# A helical minibinder on the surface of LptE

The surface covered by this binder lay on LptE, the LPS-assembly lipoprotein of Gammaproteobacteria. It consisted mainly of a loop and the helical stretch following it, bordered by another helix, strand residues and a neighbouring loop. Aromatic and aliphatic side chains sat there among polar and charged ones.

Target sequence: MNKTIILLMLFLFIPSCGWQLKGNNYLSPDIENVDITVQSLDPQIKIKFKSILDRYMISNDPSNEKKFRVTLSEFEENKRIASINSTGRASEYRLNMTVTYVVTNLQEKKIIDTNKISTEEVYEFSQENILASWEEEQKLKSDLIENLLSQLFRKLNFLLN

Starting minibinder, 83 residues: SVEALRSELAALRTLTDIVERKGSSDRTKRLVSQARLLIDRAERKLDKIEESGGSDDDEELAVEAMEIYEMVRAALTSHLAEL

Predicted starting complex, target first:
């Protein structure tokens, strides 16, 4: 049996077409008309959220006239033990994030929607490798913020179309 | 502040040394080694803040250094309680 042919067949099953189901592809043309503001008393939350948000809003020209404002506030982040191992120590943590959004029509000066959105994930913690655990937690925080923004953008697409 | 966090990281190095002296297991040695690597990473972030002279990245660097500190402190404290 030719192993080279088998390897080529496996390579053909790798999706390479630029699959982009999440993120900016859900946004209507009105994203250029939206101003998103992050209000948090916790500098850690404000900085991480704004950093990730700016990547989603890279094509949004701040000099354009804005018709809508989204205010993000009331951030909460909770880390809880999700599982324990046989020695009674945490082996998994659950990280939950919530935020409240308010969508305002700036021309009409009217709130058109407000709600709380949330997301959570579980990650493995190992006292055997705290370096890897720290890196996994940082990646997870970024993933949770991206999930919250994805939920927000889907809602904005629904509301503004 | 950077000065305050440097002081806390120095205290964390002392705690790491205490754990190293009190423990003898491979788990203790691994924790001590990784704690030192993470403390070094946090201090390099503070070094960048001082080198930059007040850039926009300074807040993010400080936040990351603080998060490292809290995780390492929790791991060291938890391990020390078992010794």
């Amino acid at each position: 049996m030719n192993k080279t042919i088998i390897l080529l067949m496996l390579f053909l099953f790798i999706p390479s077409c630029g699959w982009q189901l999440k993120g900016n592809n859900y946004l209507s043309p009105d994203i250029e008309n939206v101003d998103i503001t992050v209000q948090s008393l916790d500098p850690q939350i404000k900085i991480k959220f704004k950093s990730i948000l700016d990547r989603y809003m890279i094509s949004n020209d701040p000099s354009n006239e804005k018709k809508f404002r989204v205010t993000l506030s009331e951030f909460e982040e909770n880390k809880r033990i999700a599982s324990i191992n046989s020695t009674g120590r945490a082996s998994e943590y659950r990280l939950n994030m919530t935020v409240t959004y308010v969508v305002t029509n700036l021309q009409e000066k009217k709130i058109i929607d407000t709600n709380k959105i949330s997301t959570e994930e579980v990650y493995e913690f190992s006292q055997e490798n705290i370096l890897a655990s720290w890196e996994e937690e940082q990646k997870l925080k970024s993933d949770l913020i991206e999930n919250l923004l994805s939920q927000l953008f889907r809602k904005l697409n629904f509301l503004l179309n | 502040s950077v000065e305050a966090l440097r002081s806390e990281l120095a205290a964390l190095r002392t705690l790491t040394d205490i754990v190293e002296r009190k423990g003898s297991s491979d788990r203790t040695k691994r924790l001590v080694s990784q704690a030192r690597l993470l403390i070094d990473r946090a201090e390099r972030k503070l070094d960048k803040i001082e080198e930059s002279g007040g850039s926009d990245d300074d807040e993010e660097l400080a936040v990351e250094a603080m998060e490292i500190y809290e995780m390492v402190r929790a791991a060291l404290t938890s391990h020390l309680a078992e010794l």

All structures and effects on binding described here were computed rather than measured, and however reasonable they look, they remain predictions. Each trial made one replacement in the binder and was compared with the parent sequence, meaning the best design up to that point.

## Helix 2 and the target loop

Trial 1 made the replacement Arg27Thr in the binder's helix 2, and predicted binding was about the same. Neither version could be placed reliably on LptE, so there were no contacts to interpret. The starting design remained the parent sequence.

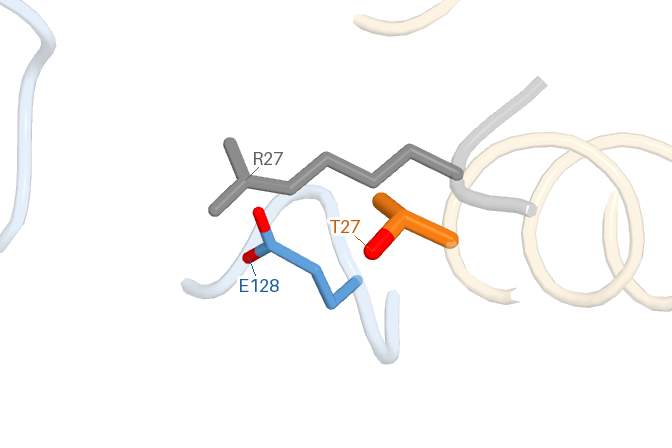
Arg27Thr is shown with target Glu128, with the old side chain in gray, the new one in orange and the target in blue. The close-ups each come from a single predicted structure, whose polar contacts are dashed; the text counts only contacts that most of the models share.

## Helix 3 and the target helices

In trial 2, Glu67Ser in helix 3 made predicted binding stronger. The binder now took a credible position, with Ser67 hydrogen-bonded to target Trp134 and Gln138. A small hydroxyl group probably fitted where a long, charged glutamate could not. Ser67 was carried forward.

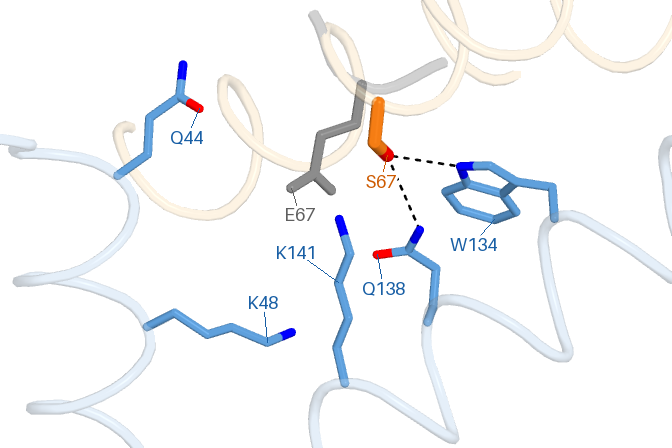
Glu67Ser is shown with target Gln44, Lys48, Trp134, Gln138 and Lys141.

Met71Phe, one helical turn along, gave stronger predicted binding in trial 3. Methionine had rested against target Phe125, Ser133, Trp134 and Glu137; phenylalanine kept these contacts and also reached Ile130. Its broad, rigid ring seemed to fill this largely nonpolar site more completely. Elsewhere, binder Val63 gained contact with target Ile47, and binder Glu70 formed a hydrogen bond to target Gln44. Phe71 joined the parent sequence.

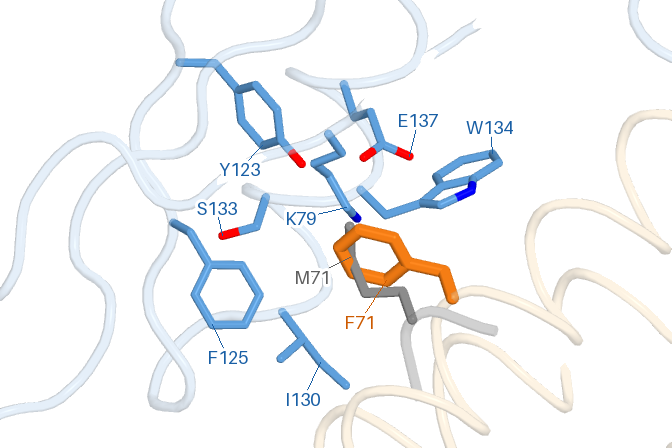
Met71Phe is shown among target Phe125, Ile130, Ser133, Trp134 and Glu137.

Trial 4 tested Phe71Thr, and predicted binding was weaker. Threonine still met target Phe125 and Trp134 but lost Ile130, Ser133 and Glu137, presumably because it was too small to span the site. The recently gained contacts of binder Val63 and Glu70 also disappeared, as did that of binder Arg30 with target Glu128.

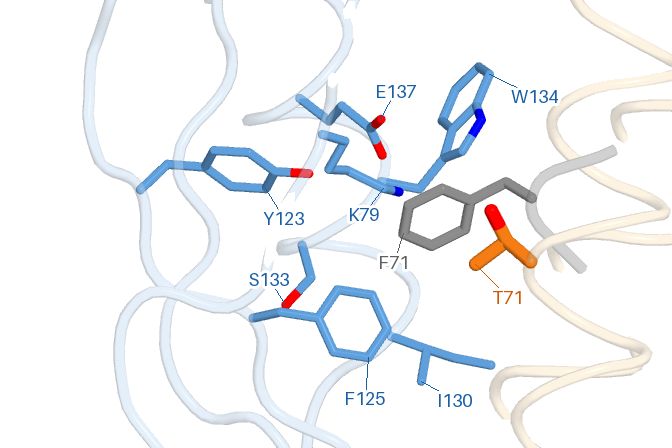
Phe71Thr is shown with target Phe125, Ile130, Ser133, Trp134 and Glu137.

With Val63Leu in trial 5, predicted binding became weaker. This helix 3 valine had touched target Gln44 and Ile47, whereas leucine touched only Gln44, and binder Glu70 lost its hydrogen bond to that glutamine. Both side chains were hydrophobic, so size or shape was the likelier cause: a longer side chain need not cover more of the target.

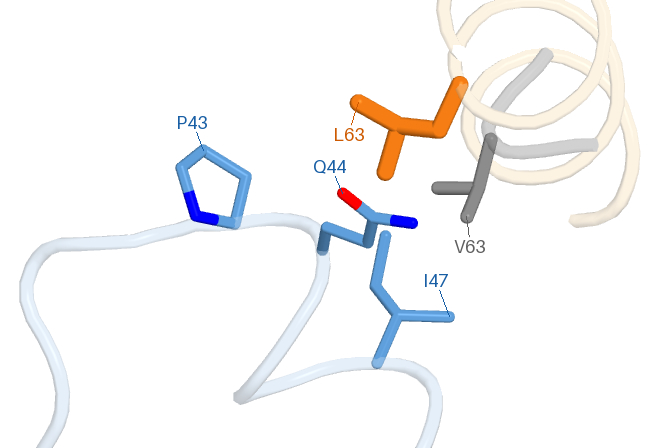
Val63Leu is shown beside target Pro43, Gln44 and Ile47.

Trial 6 placed Glu59Trp near the start of helix 3 and gave weaker predicted binding. Glutamate had lain against target Ile47. Tryptophan kept that contact and added Pro43, but the hydrogen bond between binder Glu70 and target Gln44 was lost. The bulky ring may have shifted the helix, costing more than the added contact returned.

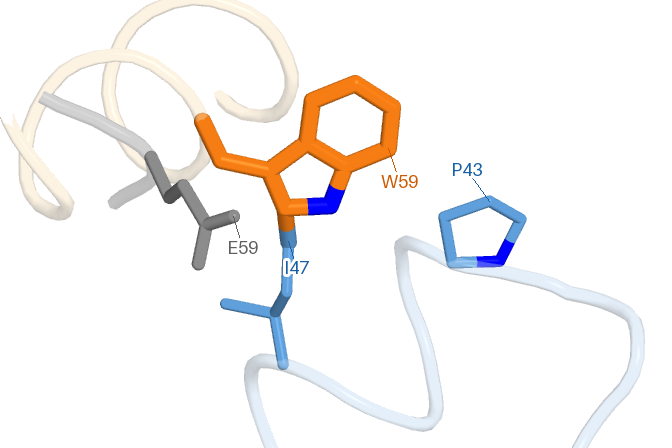
Glu59Trp is shown beside target Pro43 and Ile47.

Phe71Ile, in trial 7, made predicted binding far weaker. Like threonine, isoleucine reached only target Phe125 and Trp134, and binder Glu70 no longer bonded to target Gln44. Hydrophobicity alone was apparently insufficient here. Isoleucine and threonine both branch close to the backbone and lack a ring's reach, although the contacts did not explain why isoleucine cost more.

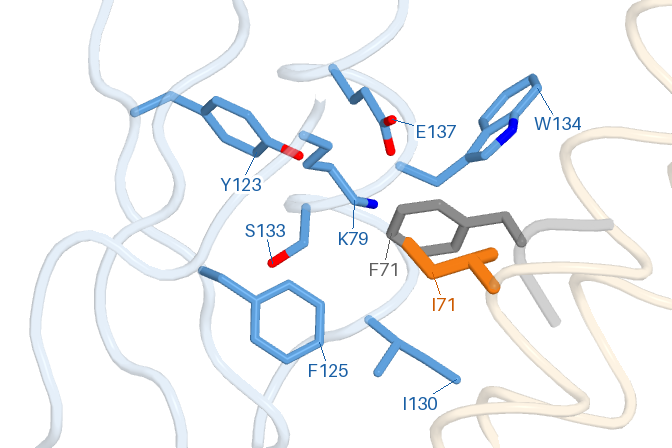
Phe71Ile is shown among target Phe125, Ile130, Ser133, Trp134 and Glu137.

## The middle of helix 2 and the interface rim

Trial 8 introduced Gln34Thr in helix 2, and predicted binding was much weaker. Glutamine had lain against target Asn129 and Ile130 while hydrogen-bonding to the backbone of Leu131. With threonine, the model found no dependable arrangement of the complex. The shorter side chain probably could not reach that backbone, though the lost contacts could not be examined directly.

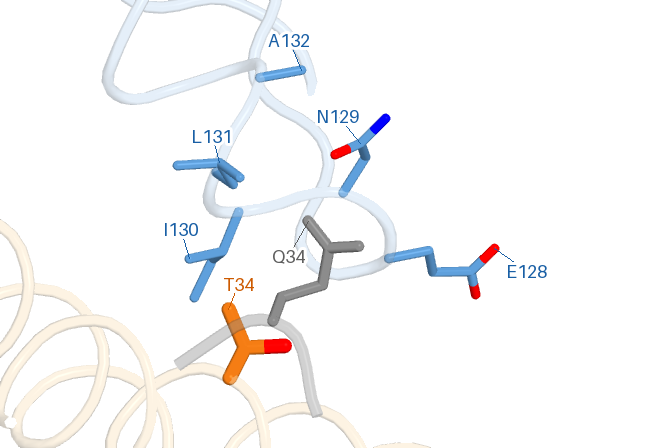
Gln34Thr is shown with the target segment from Glu128 to Ala132.

After Leu31Gln in trial 9, predicted binding was essentially unchanged. The helix 2 leucine had contacted target Ile130, and glutamine contacted both Ile130 and Gln127. Meanwhile, binder Gln34 lost contact with target Ile130, and binder Ser67 and Glu70 lost their hydrogen bonds to target Trp134 and Gln44, respectively. Gains and losses may have balanced. The parent sequence kept Leu31.

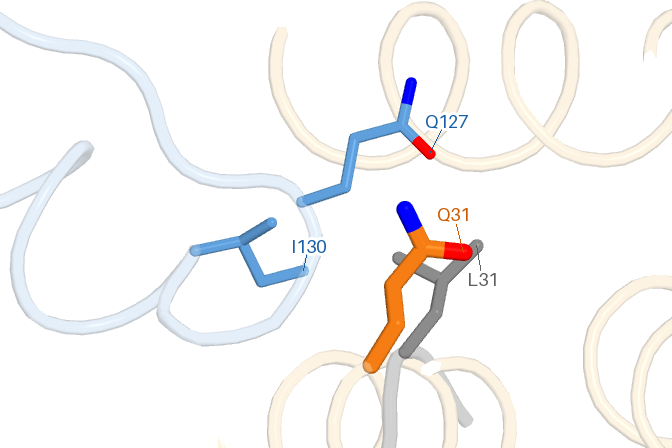
Leu31Gln is shown beside target Gln127 and Ile130.

Arg41Ile, farther along helix 2, led to weaker predicted binding in trial 10. Arginine had formed a salt bridge with target Glu135, whereas isoleucine merely grazed Leu131. Pairing with that carboxylate called for length and positive charge, and the loss of both was the likely explanation.

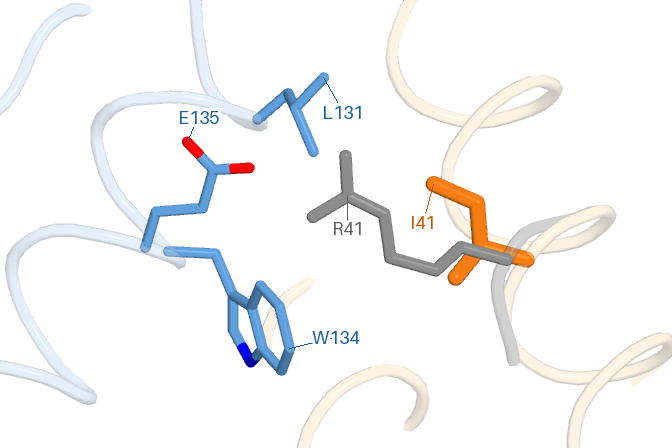
Arg41Ile is shown with target Leu131, Trp134 and Glu135.

In trial 11, Ser78Trp toward the end of helix 3 left predicted binding weaker. Serine had only brushed target Gln127, and tryptophan made similarly marginal contact with Arg89. Binder Glu60 gained a hydrogen bond to target Ser51, while binder Arg30 lost contact with target Glu128. The large ring apparently found no pocket at this edge.

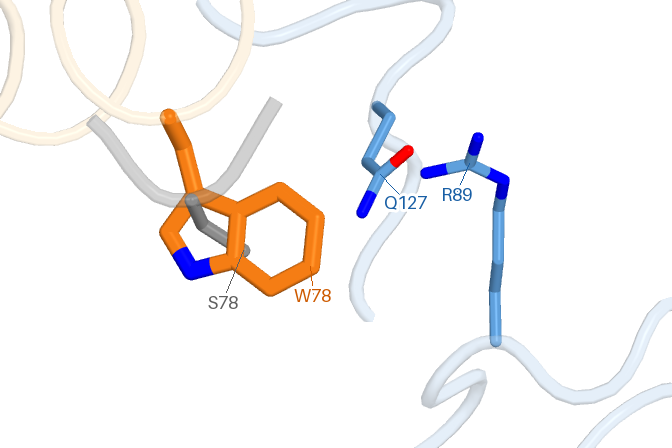
Ser78Trp is shown with target Arg89 and Gln127.

Trial 12 tested Gln34Glu, and predicted binding stayed about level. Glutamate preserved the contacts with target Asn129 and Ile130 and the hydrogen bond to the Leu131 backbone, and also bonded to the backbone of Ile130. Set beside the threonine result, this suggested that reach and the ability to accept a hydrogen bond mattered more than charge. Gln34 was retained.

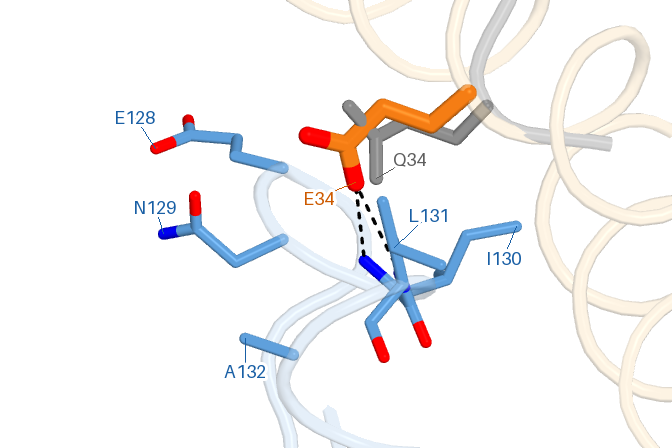
Gln34Glu is shown with the target segment from Glu128 to Ala132.

The helix 2 replacement Arg30Lys produced stronger predicted binding in trial 13. Both side chains were positively charged and both lay against target Glu128, so the contacts did not explain the difference. Lys30 entered the parent sequence alongside Ser67 and Phe71.

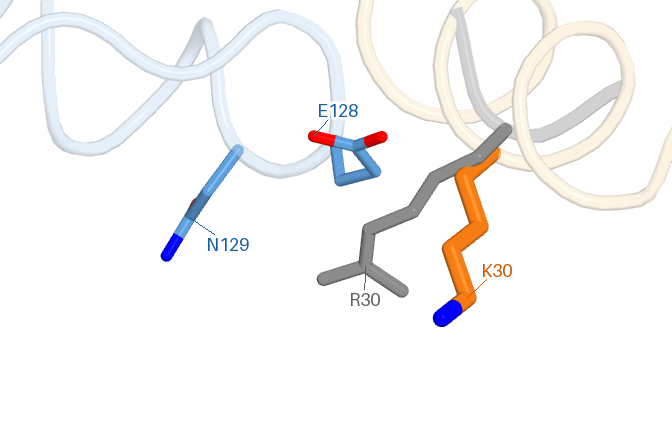
Arg30Lys is shown beside target Glu128 and Asn129.

## The target-facing side of helix 3

Trial 14 made the replacement Phe71Tyr, and predicted binding came out weaker. Tyrosine kept target Ile130, Ser133 and Trp134 but lost Phe125 and Glu137. Hydrogen bonds appeared from binder Arg27 to target Gln127 and from binder Ser67 to target Gln138, a bond the parent sequence by then lacked, yet they did not compensate. The added hydroxyl may have displaced the ring.

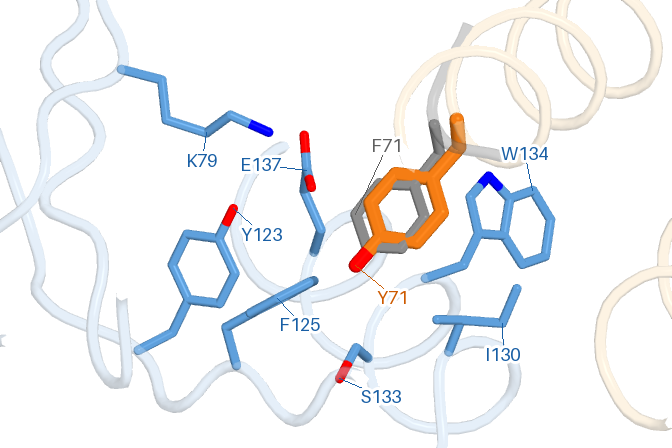
Phe71Tyr is shown among target Phe125, Ile130, Ser133, Trp134 and Glu137.

With Phe71Pro in trial 15, predicted binding was far weaker. Where phenylalanine had spanned the site around target Phe125 and Trp134, proline yielded no trustworthy model of the complex. Besides removing the aromatic ring, it probably disturbed helix 3, since proline lacks the backbone amide hydrogen that helices use.

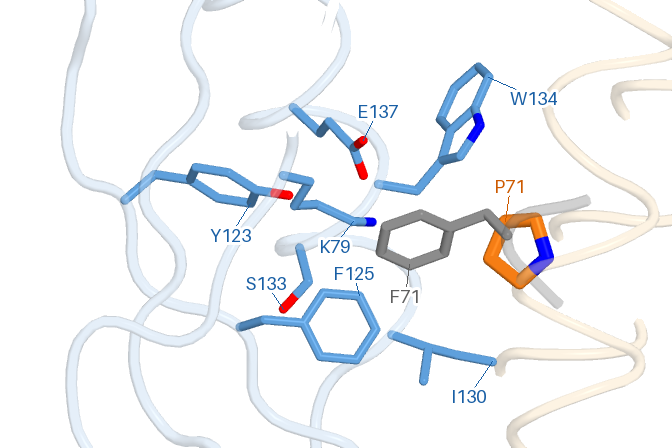
Phe71Pro is shown with target Phe125, Ile130, Ser133, Trp134 and Glu137.

Val63Ser gave weaker predicted binding in trial 16. Serine touched and hydrogen-bonded to target Gln44 but gave up valine's contact with Ile47. Binder Ser67 regained its bond to target Gln138, while binder Glu70 lost its bond to target Gln44 and binder Ala75 parted from target Ile130. Together with the leucine result, this suggested a preference for a compact nonpolar residue that left Glu70 undisturbed.

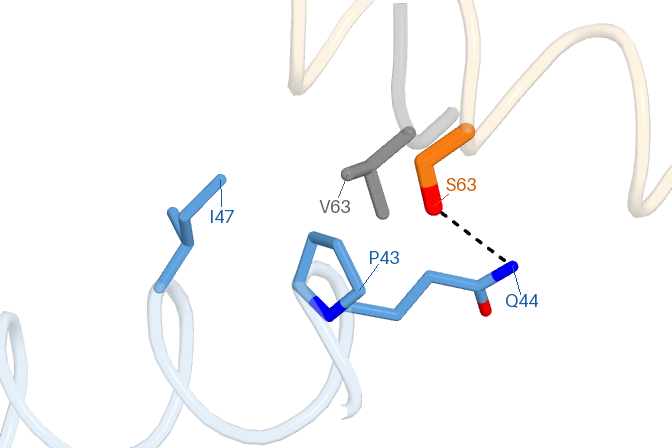
Val63Ser is shown beside target Pro43, Gln44 and Ile47.

## The start of helix 2

In trial 17, Arg27Val made predicted binding stronger. Arginine had contacted target Arg89 and Glu128, forming a salt bridge with the glutamate but bringing its positive charge close to that of Arg89. Valine simply rested against Glu128, and binder Ser67 recovered its hydrogen bond to target Gln138. Relief of repulsion plausibly outweighed the lost salt bridge. Threonine had also removed this charge in trial 1, but in a binder with no settled position, where such a benefit might not show. Val27 was kept.

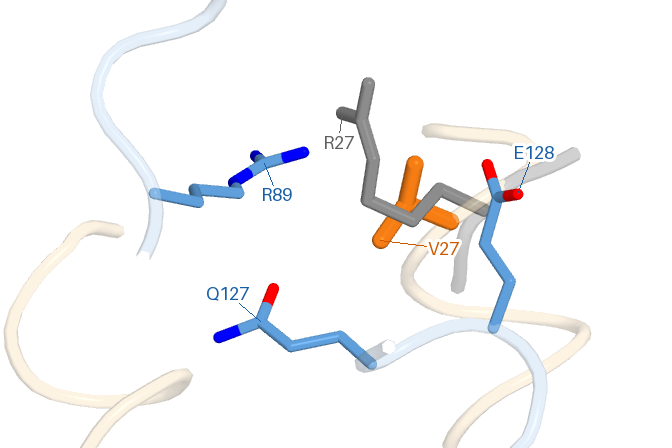
Arg27Val is shown with target Arg89, Gln127 and Glu128.

## The whole interface

The best design overall combined Arg27Val, Arg30Lys, Glu67Ser and Met71Phe. Its predicted binding was far stronger than that of the starting design, and its interface was modelled with confidence.

Final sequence: SVEALRSELAALRTLTDIVERKGSSDVTKKLVSQARLLIDRAERKLDKIEESGGSDDDEELAVEAMSIYEFVRAALTSHLAEL

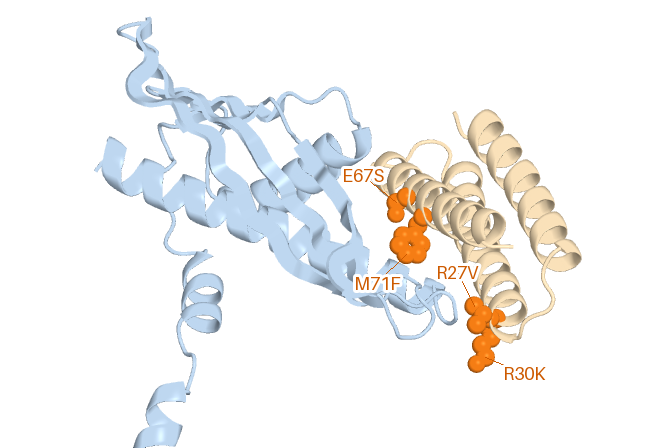
The final complex is shown with the target in pale blue, the binder in pale orange and the side chains that differ from the start as orange spheres.

On binder helix 3, the predictions favored phenylalanine at position 71, spanning target Phe125, Ile130, Ser133, Trp134 and Glu137. They also favored a small hydrogen-bonding serine at 67, facing target Trp134 and Gln138, and a compact valine at 63, which in the final model touched target Pro43 and Gln44.

On helix 2, they favored glutamine or glutamate at 34 to reach the target's Leu131 backbone, arginine at 41 opposite target Glu135, and lysine at 30 with uncharged valine at 27 against target Glu128. Position 31 tolerated either leucine or glutamine.

Other binder residues completed the modelled interface, although their preferences went untested. Leu38, Ile68 and Ala75 covered the target's hydrophobic patch of Ile130, Leu131 and Trp134. Binder Glu70 and His79 hydrogen-bonded to target Gln44 and Gln127, respectively, and binder Glu82 formed a salt bridge with target Arg89.

The predictions argued against threonine, isoleucine, tyrosine or proline at binder position 71, leucine or serine at 63, and short branched residues at 34 and 41. They also disfavored glutamate at 67, tryptophan at the rim positions 59 and 78, and arginine at 27, next to the positive charge of target Arg89.